Interviewer: The target is the nitrite transporter from Stenotrophomonas, possibly one domain of it: MNIDLEKYLDVVWVSGGRQFPELDCYGVVNEVRRDLGLDPWDEYPGATRADLAELAEEAALQHAGSDLVEGAVAFCYQGSVVTHVAVLVEVEGRMCALECNDGRNVTVLPVARFECRFNRVEYYA

The starting nanobody, numbered sequentially, is: QLQLVESGGGLVQAGGSMRLSCAASRNIDYDLMGWHRQAPGKQRELVAKILLDVTRYADSVKGRFTISRDNTKNTVYLQMNSLKVEDTAVYYCAAYDAEYQGDYWGQGTQVTVSS

Designer: Every structure and outcome here is a computed prediction, not a measurement.

Interviewer: What does mutating the binder's leucine 32 to phenylalanine, in CDR1, do?

Designer: The design ranks about the same, so the starting sequence remains our baseline. Leu32 rests against the target's Asn105, whereas the larger ring only grazes Arg104, Val106 and Thr107.

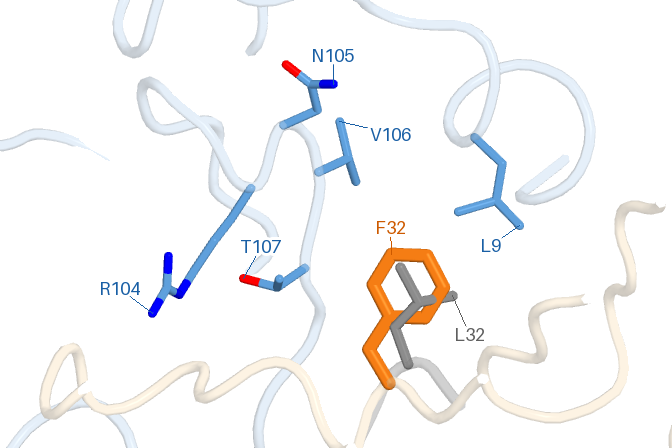
Leucine 32 to phenylalanine, with the old side chain gray, the new orange, and target residues including Asn105 and Thr107 blue. Throughout, dashed lines are the polar contacts of just the one model drawn; only those that persist from model to model count as bonds in the text.

Interviewer: And arginine 56 to valine in CDR2, with alanine 98 to leucine in CDR3?

Designer: That is a large predicted loss, with no reliable placement of the binder. Arg56 forms salt bridges with target Glu6 and Asp10, which valine cannot do. Ala98 has no steady contact, but added bulk there could also contribute.

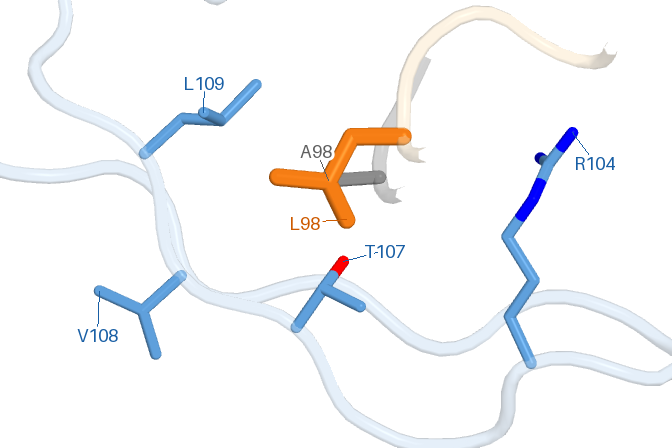
Alanine 98 to leucine, near target Thr107 and Leu109.

Interviewer: What about leucine 51 to isoleucine with leucine 52 to phenylalanine, both in CDR2?

Designer: It ranks far lower, and its pose is uncertain. Both leucines touch Leu5 on a target helix, with Leu51 also reaching Leu9 and Leu52 reaching Val91. The replacements remain hydrophobic, so shape probably matters.

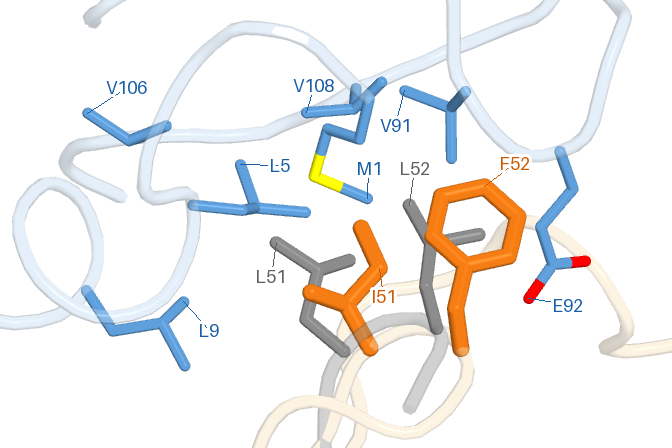
Leucine 51 to isoleucine and leucine 52 to phenylalanine, with target Leu5, Leu9 and Val91.

Interviewer: Next door, aspartate 53 to glutamate?

Designer: The ranking is essentially unchanged, and Asp53 stays. It has no steady partner, while the longer glutamate approaches the like-charged target Glu92, apparently at little cost.

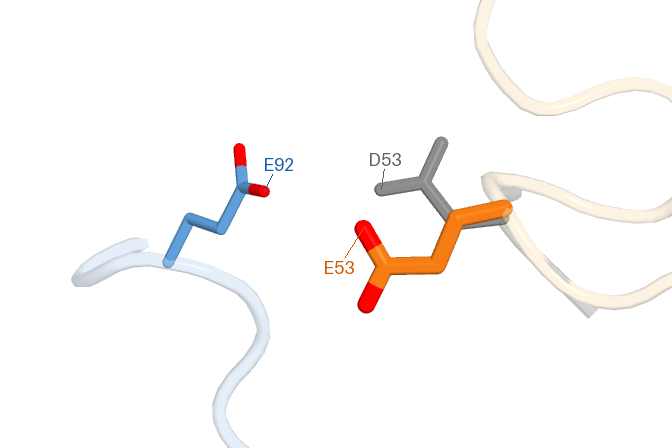
Aspartate 53 to glutamate, beside target Glu92.

Interviewer: How about tyrosine 30 to valine in CDR1, plus aspartate 53 to asparagine?

Designer: This is a far poorer predicted binder, without a dependable pose. Tyr30 lies against target Cys96 and Pro110. Valine may be too small to cover them, though the two mutations aren't separated.

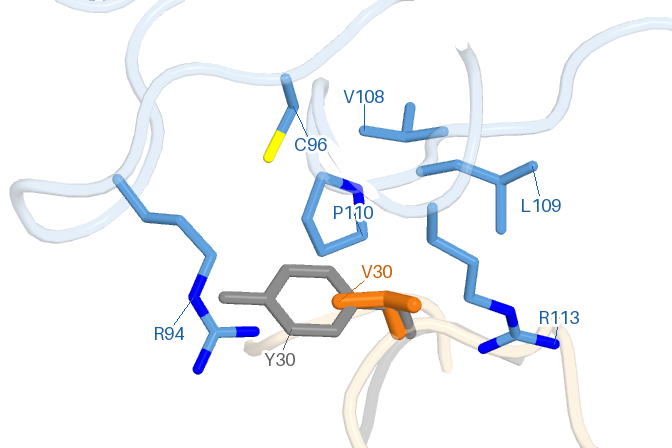
Tyrosine 30 to valine, near target Cys96 and Pro110.

Interviewer: Threonine 55 to leucine in CDR2, with tyrosine 100 to glutamate in CDR3?

Designer: It underperforms badly in silico and cannot be placed with confidence. Thr55 only brushes target Glu6, but Tyr100 touches the target's His84 and Arg117 and hydrogen-bonds to its Glu99 and Asn101. Replacing that ring with an acid beside another acid is a plausible cause, though not isolated.

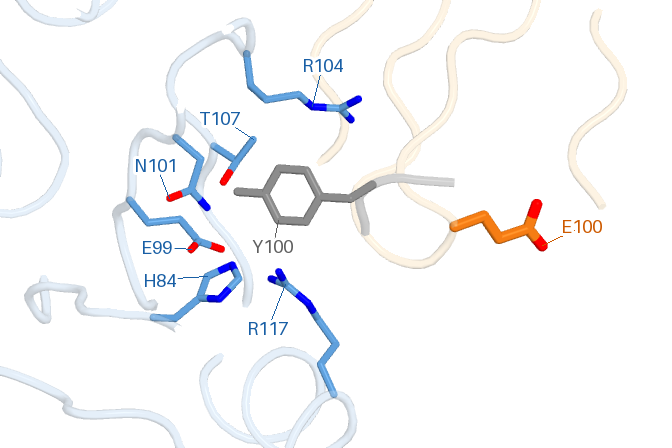
Tyrosine 100 to glutamate, laid onto the earlier pose, with target His84, Glu99, Asn101 and Arg117.

Interviewer: What happens with methionine 33 to leucine in CDR1?

Designer: The design ranks higher and becomes the baseline. Neither side chain steadily touches the target, so the effect is probably indirect. Binder Glu99 gains contact with target Leu109 and a backbone hydrogen bond to Arg117, and binder Gln101 hydrogen-bonds to target Asn101. The binder's Arg26 also no longer sits near the like-charged target Arg113.

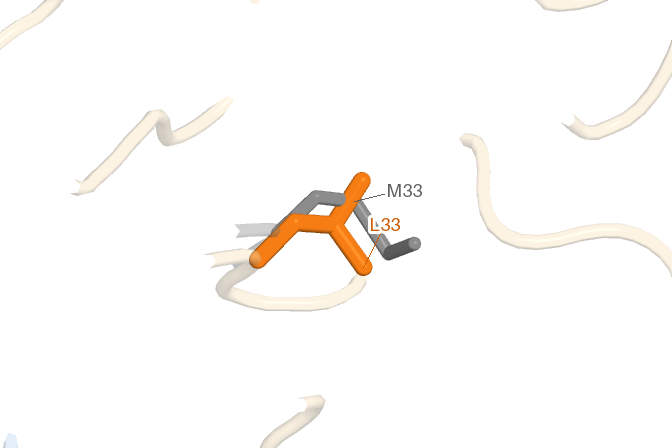
Methionine 33 to leucine, with no target residue close enough to draw.

Interviewer: On that baseline, tyrosine 30 to leucine?

Designer: The modelled interaction gets much weaker. Tyr30 touches target Pro110, and leucine adds Leu109 and Arg113, but binder Leu32, Arg56 and Ala98 each lose a contact. A branched side chain may seat the binder differently from a flat ring.

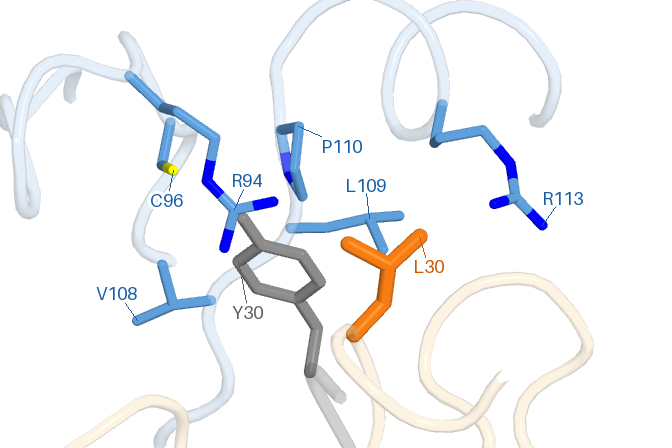
Tyrosine 30 to leucine, with target Leu109, Pro110 and Arg113.

Interviewer: And leucine 51 to asparagine with leucine 52 to isoleucine?

Designer: It ranks far lower, leaving no trustworthy pose. The leucines cover target Leu5, and Leu51 also covers Leu9. A polar amide probably suits that greasy surface poorly, although isoleucine's different branching may share the blame.

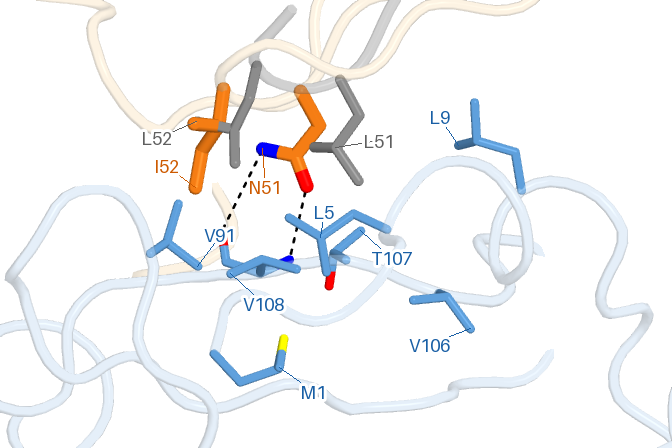
Leucine 51 to asparagine and leucine 52 to isoleucine, near target Leu5 and Leu9.

Interviewer: What about arginine 56 to tryptophan, with glutamine 101 to tryptophan in CDR3?

Designer: That is a predicted loss. Trp56 still touches target Leu9 but gives up the salt bridges and a hydrogen bond to the Glu6 backbone. Trp101 trades glutamine's hydrogen bonds with target Asn101 and Thr107 for packing against Asn101 and a backbone bond to Arg104. The rings apparently don't repay the lost polar contacts.

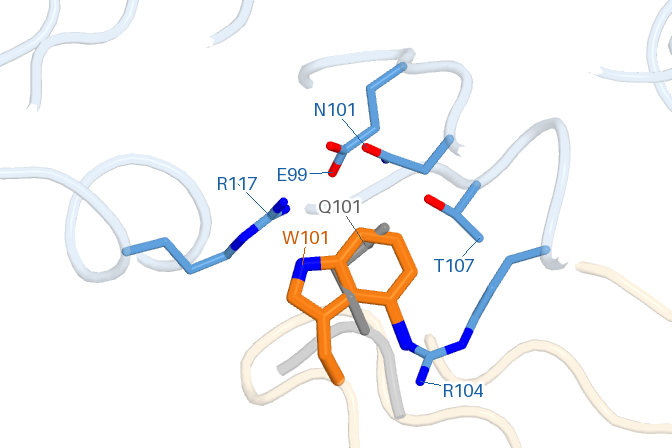
Glutamine 101 to tryptophan, with target Asn101, Arg104 and Arg117.

Interviewer: Also in CDR3, tyrosine 96 to arginine?

Designer: It underperforms in silico. Tyr96 lies against target Arg104 and Thr107. Arginine hydrogen-bonds to the target's Gly103 backbone, but loses Thr107 and brings positive charge beside Arg104, which may repel it.

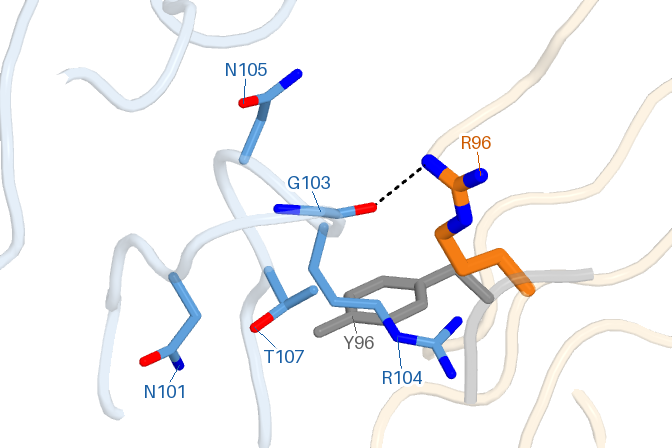
Tyrosine 96 to arginine, near target Gly103, Arg104 and Thr107.

Interviewer: How does tyrosine 30 to arginine fare?

Designer: It is a much poorer predicted binder, with an unresolved pose. The ring against target Pro110 is gone, and a positive charge is probably unwelcome near target Arg94 and Arg113.

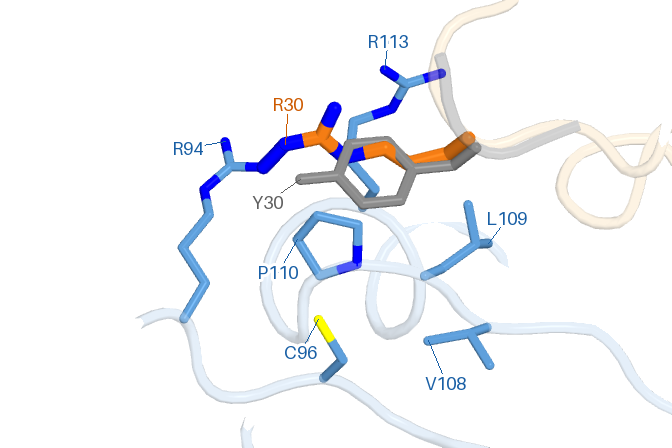
Tyrosine 30 to arginine, with target Arg94, Pro110 and Arg113.

Interviewer: And valine 54 to alanine in CDR2?

Designer: That is a large predicted gain, and it carries forward. Alanine touches the same target residues as valine: Leu5, Glu6 and Leu9. Meanwhile binder Leu51 reaches target Thr107, Leu52 reaches Val108, and Lys49 hydrogen-bonds to Asn105. The smaller side chain may let CDR2 settle more snugly, even though CDR3 loses some hydrogen bonding.

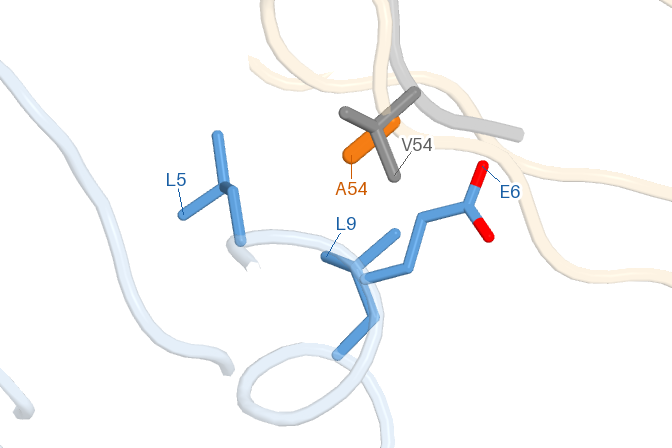
Valine 54 to alanine, beside target Leu5, Glu6 and Leu9.

Interviewer: What does tyrosine 30 to glutamate do?

Designer: The design ranks lower. Glutamate keeps the contact with target Pro110 and forms salt bridges with Arg94 and Arg113, while binder Leu32 and Lys49 lose target Asn105. Complementary charge seems an inadequate substitute for the ring.

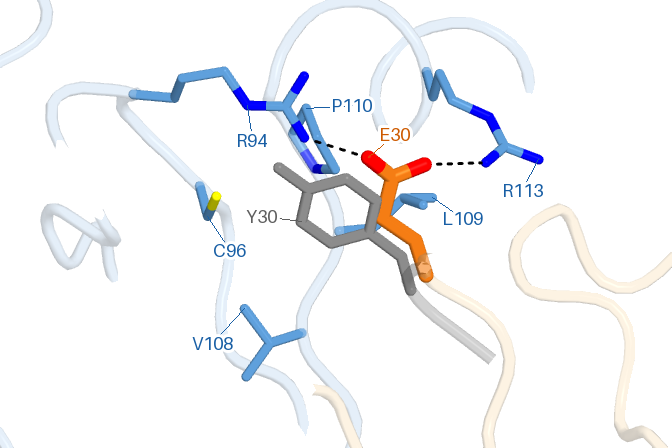
Tyrosine 30 to glutamate, near target Arg94, Pro110 and Arg113.

Interviewer: Tyrosine 30 to phenylalanine, with glycine 102 to lysine in CDR3?

Designer: The modelled interaction gets stronger, and both mutations join the baseline. Where tyrosine touches target Pro110, Phe30 also covers Arg94, Cys96 and Leu109, perhaps fitting better without the hydroxyl. Lys102 has no steady contact, but the credit can't be divided.

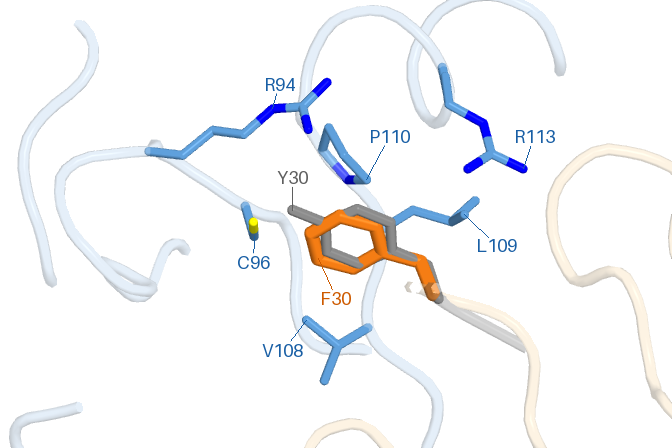
Tyrosine 30 to phenylalanine, with target Arg94, Cys96, Leu109 and Pro110.

Interviewer: What about the binder's glutamate 99 to aspartate, in CDR3?

Designer: It ranks about level, so glutamate stays. The shorter acid leans on target Leu109 instead of Arg113 but keeps the Arg113 salt bridge, suggesting that length matters little here.

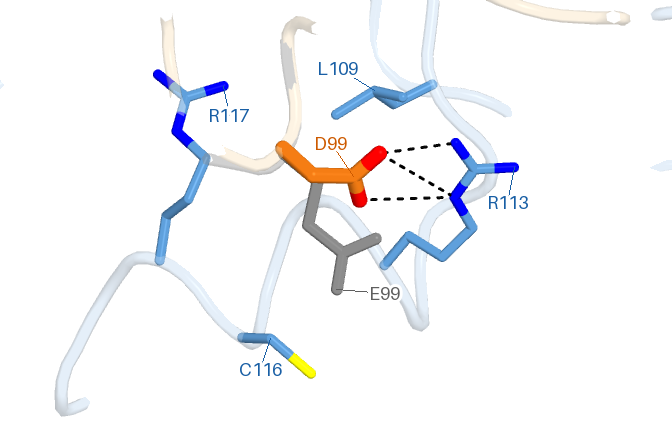
Glutamate 99 to aspartate, near target Leu109 and Arg113.

Interviewer: And alanine 54 to valine?

Designer: This reversal is a poorer predicted binder. Either residue touches target Leu5, Glu6 and Leu9, but with valine, binder Leu51 loses target Thr107 and binder Arg26 again approaches Arg113. That supports the idea that bulk here affects how the binder sits.

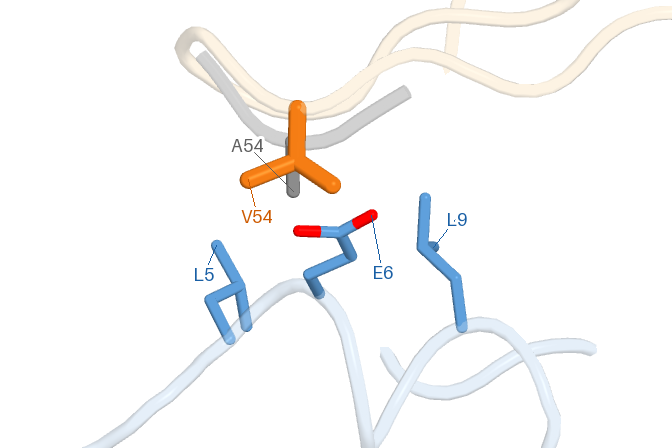
Alanine 54 to valine, beside target Leu5, Glu6 and Leu9.

Interviewer: How about tyrosine 96 to glutamate with glutamine 101 to tryptophan?

Designer: The modelled interaction gets weaker. Glu96 forms a salt bridge with target Arg104 but loses tyrosine's packing there and on Thr107. Trp101 keeps glutamine's contact with target Arg117 and adds Asn101 and Arg104. Either mutation could be responsible.

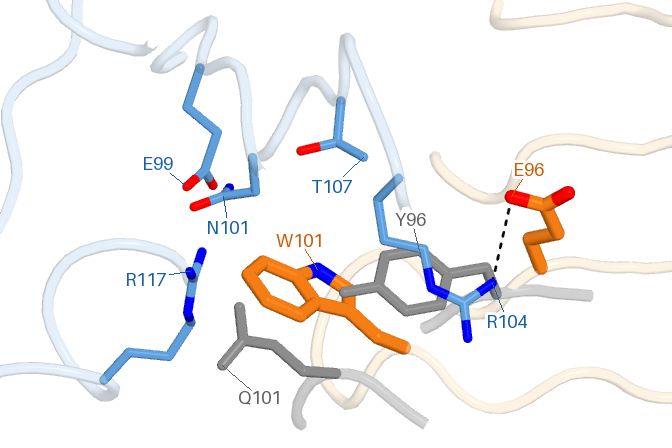
Tyrosine 96 to glutamate and glutamine 101 to tryptophan, with target Arg104, Thr107 and Arg117.

Interviewer: And leucine 52 to phenylalanine with alanine 98 to valine?

Designer: It ranks lower. Phe52 keeps leucine's contacts and adds target Glu92. Val98 still touches target Thr107 and Leu109 but loses alanine's backbone hydrogen bond to Arg117, and binder Phe30 loses target Cys96 and Leu109. Extra bulk at either position may disturb the fit.

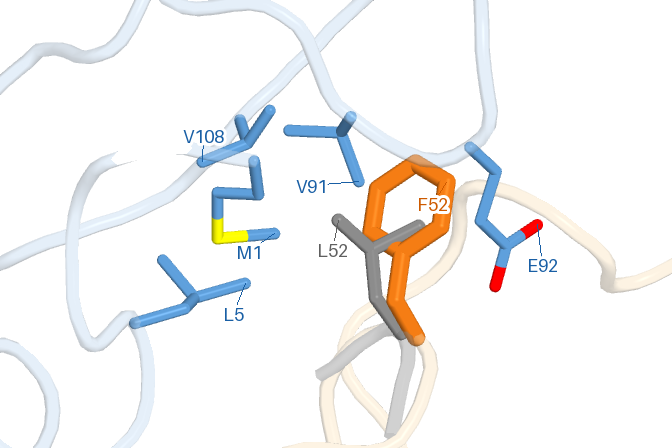
Leucine 52 to phenylalanine, near target Leu5, Val91, Glu92 and Val108.

Interviewer: Which design is best overall?

Designer: The one combining methionine 33 to leucine, valine 54 to alanine, tyrosine 30 to phenylalanine and glycine 102 to lysine. It far outperforms the start in silico, with a confidently predicted interface: QLQLVESGGGLVQAGGSMRLSCAASRNIDFDLLGWHRQAPGKQRELVAKILLDATRYADSVKGRFTISRDNTKNTVYLQMNSLKVEDTAVYYCAAYDAEYQKDYWGQGTQVTVSS

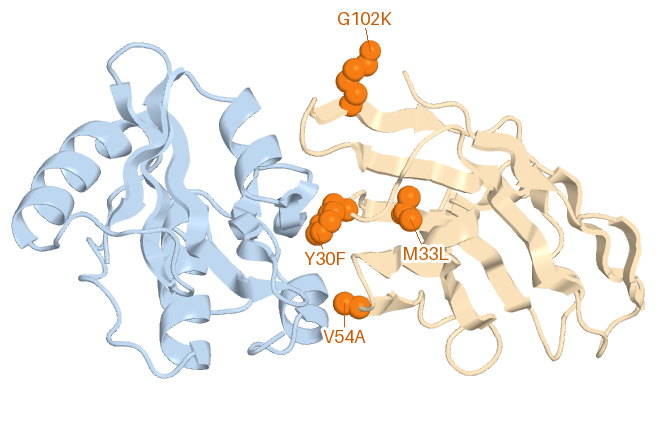
The whole final complex, with the target pale blue, the binder pale orange and the mutated side chains as orange spheres.

Interviewer: So what does this target want from a binder?

Designer: The predictions favor an aromatic ring at binder position 30, against target Pro110 and its neighbors, and leucine at 33. In CDR2, they favor leucines at 51 and 52 and a small alanine at 54 around target Leu5 and Leu9, with Arg56 pairing with target Glu6 and Asp10.

In CDR3, they favor Tyr96 against target Arg104 and Thr107, a compact Ala98, and an acid at 99 facing target Arg113. Binder Asp97 and Asp103 also pair with target Arg113 and Arg104 respectively, though neither is varied.

They disfavor leucine or a charged residue at 30, arginine at 96 and valine at 54. From paired mutations only, they also caution against replacing Leu51, Leu52, Arg56 or Tyr100, or enlarging Ala98 or Gln101. Where a ring already fits, they favor keeping it over trading it for a salt bridge.